A lysine in a loop of the target, the Hemophilus-specific protein from Mannheimia, sat where both chains of the starting antibody Fv met, held by an acid from each.

Target: MQMLKLYPTAEKVQLPFYKIYNHKTGETVIATETENGNDPILMEDFIWFEKIPTTKALLSETWESIGNRSKQGLLKRAYTQDFEKHLPDGKVEIYIAVNPHC

Starting design: VH: EVQLVQSGAEVKKPGESLKISCKGSGYNFTVHGIGWVRQMPGKGLEWMGDIDPSDSETYYSEKFKVQVTISADKSISTAYLQWSSLKASDTAMYYCARYGSGDNWSDLYWGQGTLVTVSS VL: DIVMTQTPLSLSVTPGQPASISCRSSQSVKKKRGGSQLHWYLQKPGQSPQLLIYEALILEEGVPDRFSGSGSGTDFTLKISRVEAEDVGVYYCMQSVERPFTFGQGTKVEIK

This is the structural model for those sequences.
């Protein structure tokens, strides 16, 4: 599995960009795939992600749905790191870390 | 698409009551807070307060706490700003704004504004 | 209440020249989880405010890339690399870290 490297950024952020939710530290970080002199955030080699497409306008509603699916046992979250990929035209992809068992 | 459509301009006299509306569409009305912002003629923006449409919990800026009432009717996806007795100093443009996704309360979707003129 | 202070309050710029607007908060606007809750709006004459930059750094889609935001904590800057006629209006910073949410006084940008 190829490791994804995401570089935190502290100025002028344009599309595409990532928001990274680290459940171990409770931190949220804005990052890009482009090297910028900062240390990258490395995704774990064993993390499986479920990709959930949504939009900027519906993002909160999509996160609520994810929470409900998890409570119902329909989504087996690993709670390591999740991220959002923000794309042109208001498109967002949520990547939810799931337990690797398939 | 996300839209906030406000009620039309109002011309009122001091002492009259007024209720202006803000109708949200293109999203789940109960998931996002609605804030109200005043802009007096030639002046800057002032945040007045907000409401969580799911339970009608409100917060008011201290300046506006006893001067206006903020409410919502989630069955018709509409928030309201209301005065029981208008003053000439209430003459202003009033905007509603929907808060953005997640914790981002200021990634706002703005209504077109409602001009309220209060004169004798 | 968090006081937001903008400087300058008025700016007259020759077309094609850069402009810079400062916003200072009386206390940190950084959320426990996340970035600075500092946002930049432009209100063009006769229009509703429009979002330019959110969370201090992120350019709203559709906003020209001559706009940029920087800063963290209490000191923030909006820059326009080359001012154009369509950039005329009043620029506001706003904090959303705690209620009551507060705006800066506004910076009126005009063309010389």
């Amino acid at each position: 599995m190829q490791m994804l490297k995401l570089y935190p950024t502290a100025e002028k952020v344009q599309l595409p960009f990532y928001k990274i939710y680290n459940h171990k530290t409770g931190e949220t970080v804005i990052a890009t795939e482009t090297e910028n002199g900062n240390d990258p955030i490395l995704m774990e080699d064993f993390i499986w992600f479920e990709k959930i497409p949504t939009t900027k306008a519906l993002l909160s509603e999509t996160w609520e749905s994810i929470g409900n699916r998890s409570k119902q046992g329909l989504l087996k979250r690993a709670y390591t790191q999740d991220f959002e990929k923000h794309l042109p035209d208001g498109k967002v992809e949520i990547y939810i870390a799931v337990n690797p068992h398939c | 698409e996300v839209q906030l459509v406000q009620s039309g301009a109002e011309v009122k006299k001091p002492g009259e009551s007024l209720k202006i509306s803000c109708k949200g569409s293109g999203y789940n009305f109960t998931v996002h807070g609605i804030g109200w912002v005043r802009q007096m003629p030639g002046k800057g923006l002032e945040w007045m307060g907000d409401i969580d449409p799911s339970d009608s919990e409100t917060y008011y800026s201290e300046k506006f706490k006893v001067q206006v009432t903020i409410s919502a009717d989630k069955s018709i996806s509409t928030a309201y700003l209301q005065w029981s007795s208008l003053k000439a100093s209430d003459t202003a443009m009033y905007y509603c704004a929907r808060y953005g996704s997640g914790d981002n309360w200021s990634d706002l979707y703005w209504g077109q504004g409602t001009l309220v003129t209060v004169s004798s | 209440d968090i006081v937001m202070t903008q400087t300058p309050l008025s700016l007259s710029v020759t077309p094609g020249q850069p402009a810079s607007i400062s916003c200072r908060s009386s206390q940190s606007v950084k959320k426990k989880r996340g970035g600075s809750q500092l946002h930049w709006y432009l209100q063009k004459p006769g229009q509703s405010p429009q979002l330019l930059i959110y969370e201090a750094l992120i350019l709203e889609e559709g906003v020209p890339d001559r706009f940029s935001g920087s800063g963290s904590g209490t000191d923030f800057t909006l820059k326009i690399s080359r001012v154009e006629a369509e950039d005329v209006g009043v620029y506001y910073c706003m904090q959303s870290v705690e209620r009551p949410f507060t705006f800066g006084q506004g910076t009126k940008v005009e063309i010389k």

All structures and binding outcomes here were computed, not measured. Numbering is sequential along each chain; binder residues are marked heavy or light, and the rest belong to the target.

That lysine, Lys56, formed salt bridges with heavy Asp107 and light Glu60. On one side, CDR-L2 paired its backbone with Val13. On the other, the heavy chain reached a helix bearing target Ser60 and Glu61.

Trial 1 combined heavy Y27K with light E55Y. Heavy Tyr27 in CDR-H1 had grazed target Glu61, while light Glu55 in CDR-L2 had formed a salt bridge with Lys19. The interface was predicted to be far less stable, and the start remained the running best. No reliable pose emerged. Losing the charge pair was a plausible cause, but the mutations were not separated.

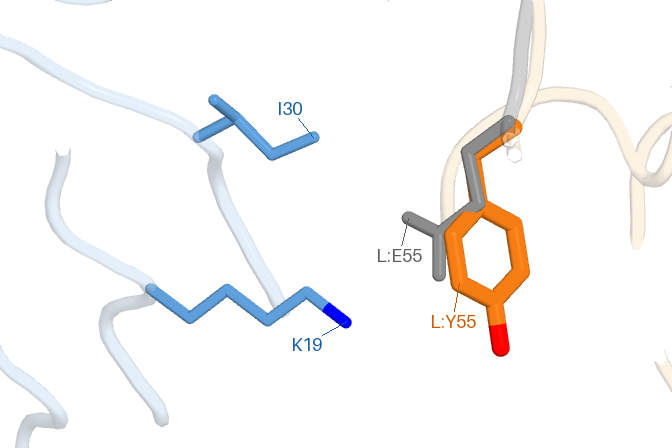
Light E55Y, laid onto the earlier pose near Lys19 and Ile30, with the old side chain gray, the new one orange and target residues blue. Throughout, dashed lines are the polar contacts of just the one model drawn; some don't hold up in repeat predictions, and the text doesn't count them.

Trial 2 made heavy H32Y in CDR-H1, where histidine had only brushed target Ala57, Ser60 and Glu61. The mutation greatly enhanced predicted affinity and was carried forward. Tyrosine packed against target Ser60 and Glu61 and hydrogen-bonded to the Ala57 backbone and to both backbone and side chain of that glutamate. Its longer reach and hydroxyl probably turned a loose approach into a close fit.

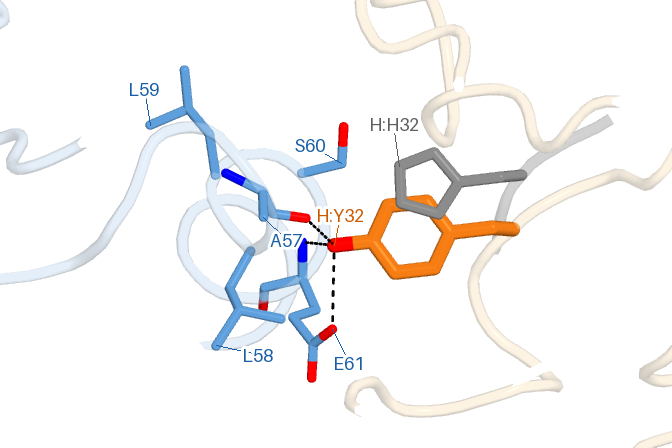
Heavy H32Y beside target Ala57, Ser60 and Glu61.

Trial 3 paired light G35L with light L57I. The CDR-L1 glycine had no lasting contact; the CDR-L2 leucine had rested on Ala10, Glu11 and Val13, pairing backbones with the valine. The binder improved in predicted binding, and both mutations were kept. Light Leu35 covered Lys19, Thr28 and Ile30, while light Ile57 retained the old contacts and added Ile30. Burying more strand surface likely helped, though neither mutation could be credited alone.

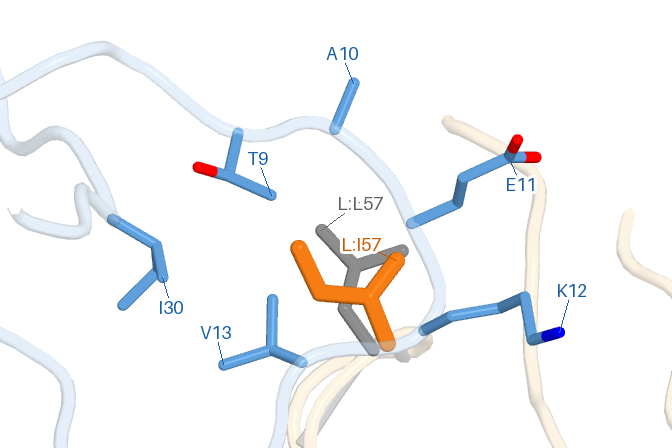
Light L57I among Ala10, Glu11, Val13 and Ile30.

Trial 4 introduced light Y54E and light E61R. The framework tyrosine had lain against Lys56; the CDR-L2 glutamate had touched Leu15 and Pro88 and hydrogen-bonded to the backbones of Asp89 and Gly90. In the model, this looked like a large step backward. Light Glu54 formed a salt bridge with Lys56, but light Arg61 merely touched Asp89, and nearby packing against Val13 and Gln14 disappeared. Better charge matching apparently could not replace the lost packing and hydrogen bonds.

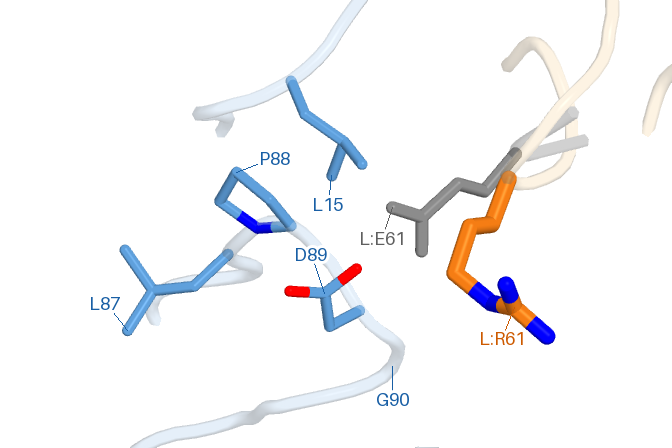
Light E61R near Leu15, Pro88, Asp89 and Gly90.

Trial 5 made light L35Y, replacing the leucine that covered Lys19, Thr28 and Ile30. Predicted binding went down, so leucine stayed. Tyrosine touched only Thr28, suggesting that a flat ring fitted this patch less well than a branched aliphatic chain.

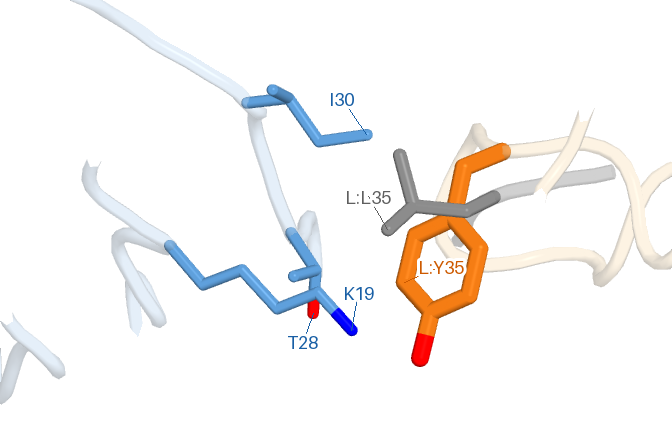
Light L35Y facing Lys19, Thr28 and Ile30.

Trial 6 made heavy R98G in CDR-H3, where arginine had hydrogen-bonded to the Ala57 backbone. Binding was expected to weaken, and arginine was retained. Glycine made no stable contact, and heavy Tyr32 lost its hydrogen bonds to target Glu61. The arginine may therefore have both held the target and positioned that tyrosine.

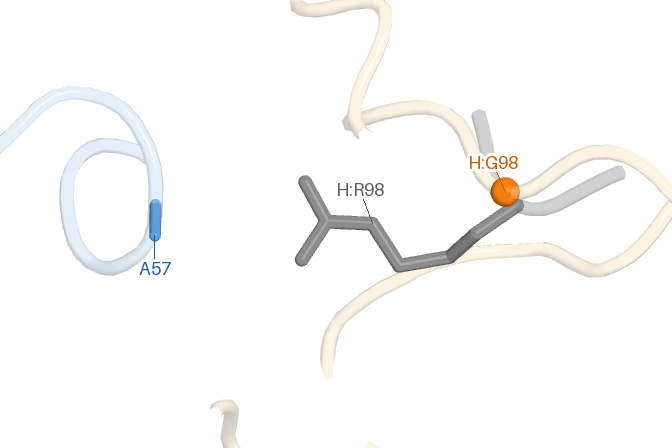
Heavy R98G beside Ala57.

Trial 7 combined heavy S54R with light R33N. The CDR-H2 serine had no regular partner; the CDR-L1 arginine had touched Gly26, formed a salt bridge with Glu27 and paired backbones with Thr28. The modelled interface was more stable, and this became the running best. Heavy Arg54 formed a salt bridge with Glu64, while light Asn33 kept the backbone bond and settled against Thr28. The new charge pair may have outweighed the lost one, but neither mutation was tested alone.

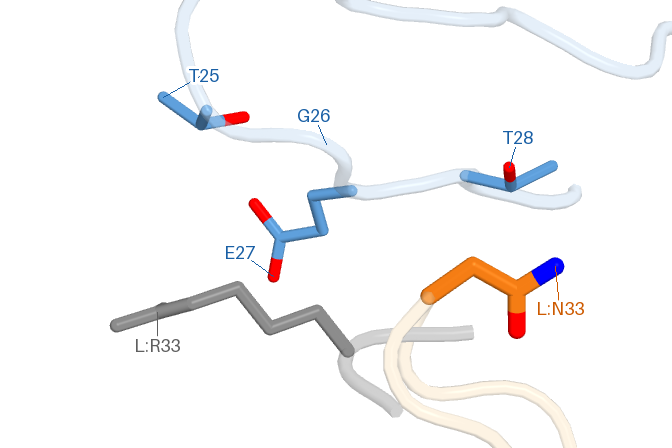
Light R33N alongside Gly26, Glu27 and Thr28.

Trial 8 paired heavy V31L with heavy G102S. The CDR-H1 valine had packed against target Ser60 and Glu61, and the CDR-H3 glycine's backbone had hydrogen-bonded to Ser60. The pair reduced predicted affinity and was dropped. Heavy Ser102 kept that bond, but heavy Leu31 lost Ser60, and heavy Tyr32 lost its bond to the target Glu61 side chain. Added bulk at either position may have disturbed the fit against the helix.

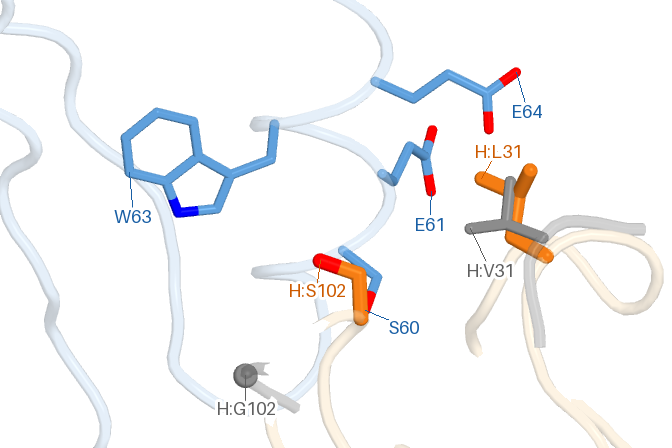
Heavy V31L and G102S near target Ser60, Glu61, Trp63 and Glu64.

Trial 9 made light N33D, where asparagine had packed and paired backbones with Thr28. Predicted binding was essentially unchanged from the running best, which kept asparagine. Aspartate preserved those contacts, touched Glu27 and added a hydrogen bond to Thr28. Repulsion from Glu27 may have offset the gain.

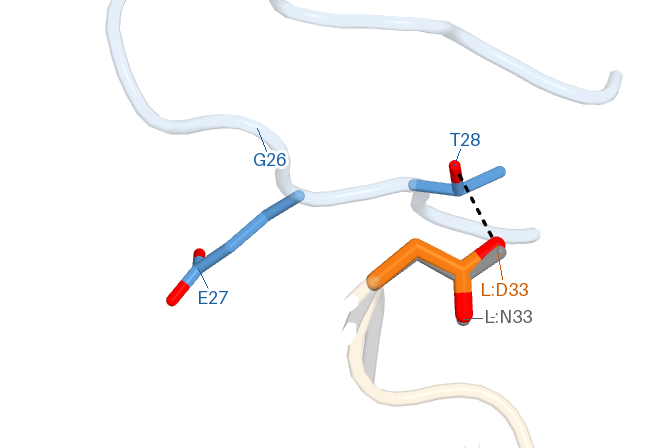
Light N33D alongside Gly26, Glu27 and Thr28.

Trial 10 introduced heavy Y32K and light Y54D, replacing tyrosines that engaged target Ala57, Ser60 and Glu61 in one case and Lys56 in the other. The prediction was a step backward. Heavy Lys32 hydrogen-bonded only to Ser60, light Asp54 found no steady partner, and the salt bridge from heavy Asp107 to Lys56 broke. Losing either ring's packing could have contributed.

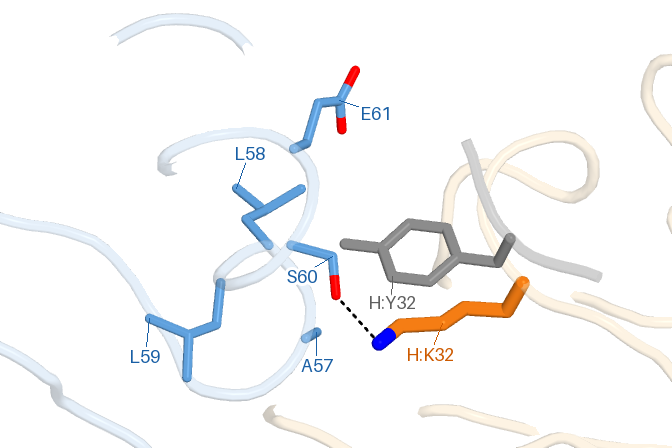
Heavy Y32K beside target Ala57, Ser60 and Glu61.

Trial 11 combined heavy Y32R with heavy R54K. The tyrosine had held target Ala57, Ser60 and Glu61, and the arginine had paired with Glu64. Computed binding fell, and neither mutation was kept. Heavy Lys54 preserved the salt bridge, whereas heavy Arg32 bonded only to the Lys56 backbone and heavy Arg98 released Ala57. The tyrosine's loss therefore seemed the likelier cause.

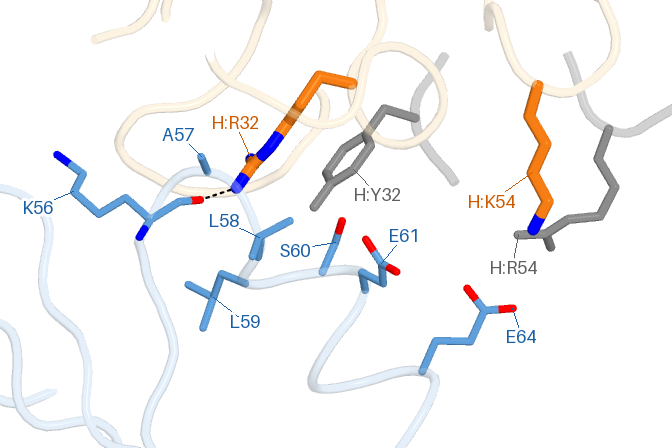
Heavy Y32R and R54K near target Lys56, Ala57, Glu61 and Glu64.

Trial 12 made heavy Y109I in CDR-H3, where tyrosine had rested on Ala57. Binding was expected to stay about the same, and tyrosine remained. Isoleucine scarcely reached Ala57 and heavy Asp107 lost its salt bridge, but heavy Val2 came against Ala57, perhaps compensating.

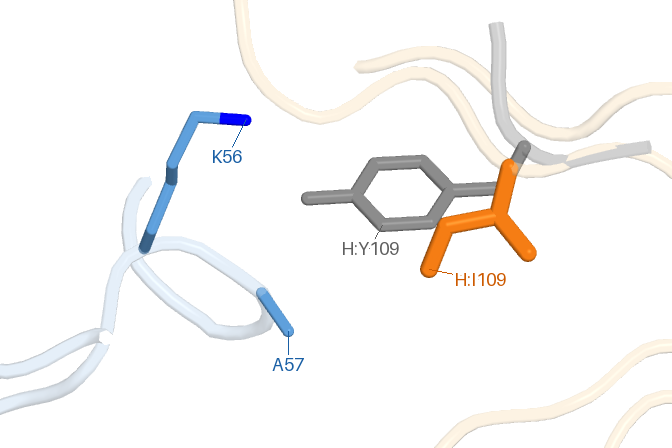
Heavy Y109I near Lys56 and Ala57.

Trial 13 paired light I57A with light E61K. The isoleucine had contacted Ala10, Glu11, Val13 and Ile30; the glutamate had engaged Leu15, Pro88, Asp89 and Gly90. The interface was predicted to be much less stable, and both mutations were dropped. Without a trustworthy pose the cause remained uncertain, although alanine offers little packing and lysine cannot accept hydrogen bonds from backbone amides through its side chain.

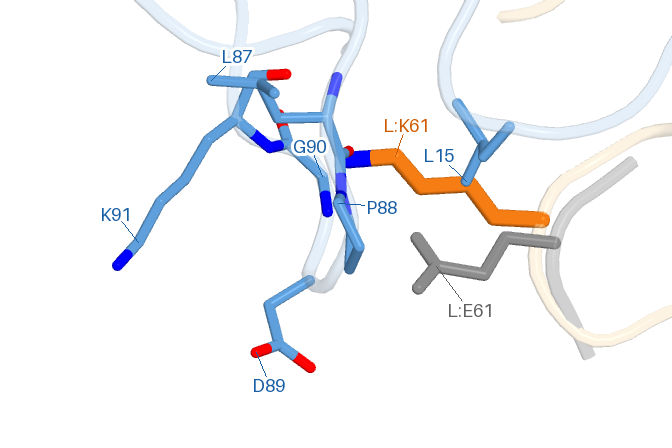
Light E61K, laid onto the earlier pose near Leu15, Pro88, Asp89 and Gly90.

Trial 14 made heavy Y109F, removing the hydroxyl from the ring that lay on Ala57. The mutation was roughly neutral for predicted affinity and was not adopted. Phenylalanine held no persistent contact, suggesting, as isoleucine had, that this packing mattered little.

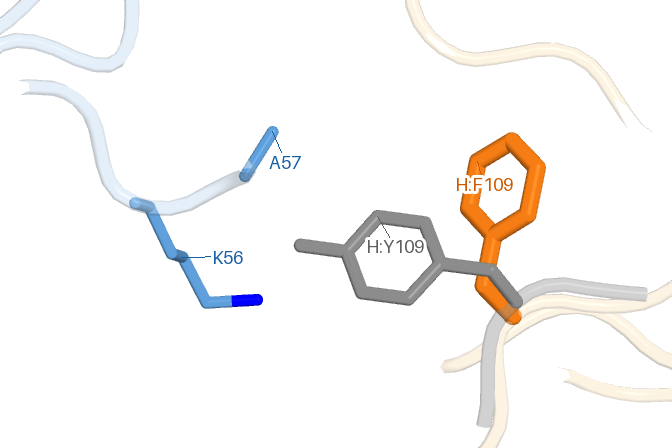
Heavy Y109F near Lys56 and Ala57.

Trial 15 made light N33Y, replacing the asparagine against Thr28. Relative to the running best, predicted binding was impaired. Tyrosine kept the backbone bond but packed against Gly26 and Glu27 instead of Thr28. Since aspartate had been tolerated, this strand probably suited a compact side chain.

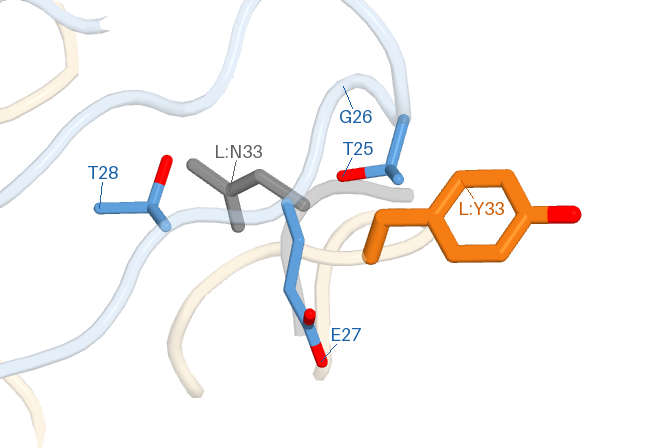
Light N33Y alongside Gly26, Glu27 and Thr28.

Trial 16 made heavy S101L in CDR-H3, where serine had hydrogen-bonded to the Lys56 backbone and touched target Leu59. In the model it looked like a wash, and serine stayed. Leucine kept neither interaction, so the contacts did not explain the tolerance.

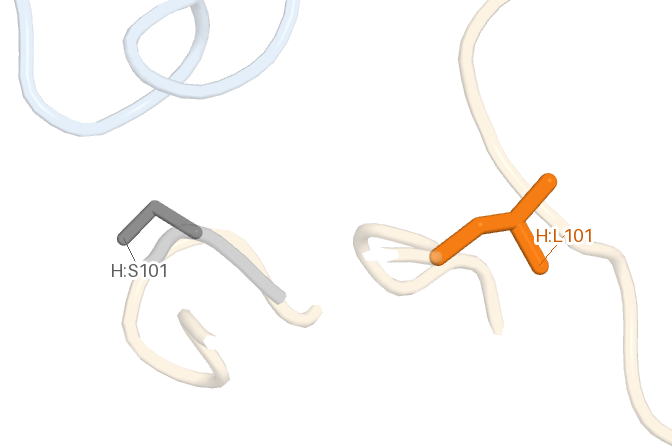
Heavy S101L, with the old binder laid onto the new pose and no target residue close enough to draw.

The overall best came from trial 7 and carried heavy H32Y and S54R with light R33N, G35L and L57I. Its interface was confidently modelled, and its predicted binding was far better than that of the start.

Final design: VH: EVQLVQSGAEVKKPGESLKISCKGSGYNFTVYGIGWVRQMPGKGLEWMGDIDPRDSETYYSEKFKVQVTISADKSISTAYLQWSSLKASDTAMYYCARYGSGDNWSDLYWGQGTLVTVSS VL: DIVMTQTPLSLSVTPGQPASISCRSSQSVKKKNGLSQLHWYLQKPGQSPQLLIYEAIILEEGVPDRFSGSGSGTDFTLKISRVEAEDVGVYYCMQSVERPFTFGQGTKVEIK

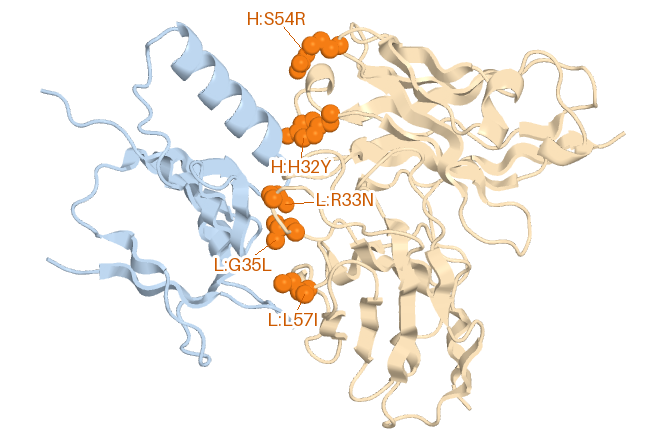
The final complex, with the target pale blue, the binder pale orange and side chains differing from the start as orange spheres.

Around the target's helix, the predictions favored heavy Tyr32 against target Ser60 and Glu61, supported by heavy Arg98 at Ala57, with compact residues at heavy 31 and 102 and probably a positive charge at heavy 54 for Glu64. Along the strands, they favored branched aliphatic chains at light 35 and 57, CDR-L2 backbone pairing with Val13, and a small polar residue at light 33. Paired mutations also argued for keeping light Tyr54 against Lys56, light Glu55 opposite Lys19, and light Glu61 at the Asp89–Gly90 backbone. Heavy 101 and 109 tolerated the substitutions tried. The predictions disfavored tyrosine at light 33 or 35, glycine at heavy 98, and trading established packing and hydrogen bonds for a charge that merely looked complementary.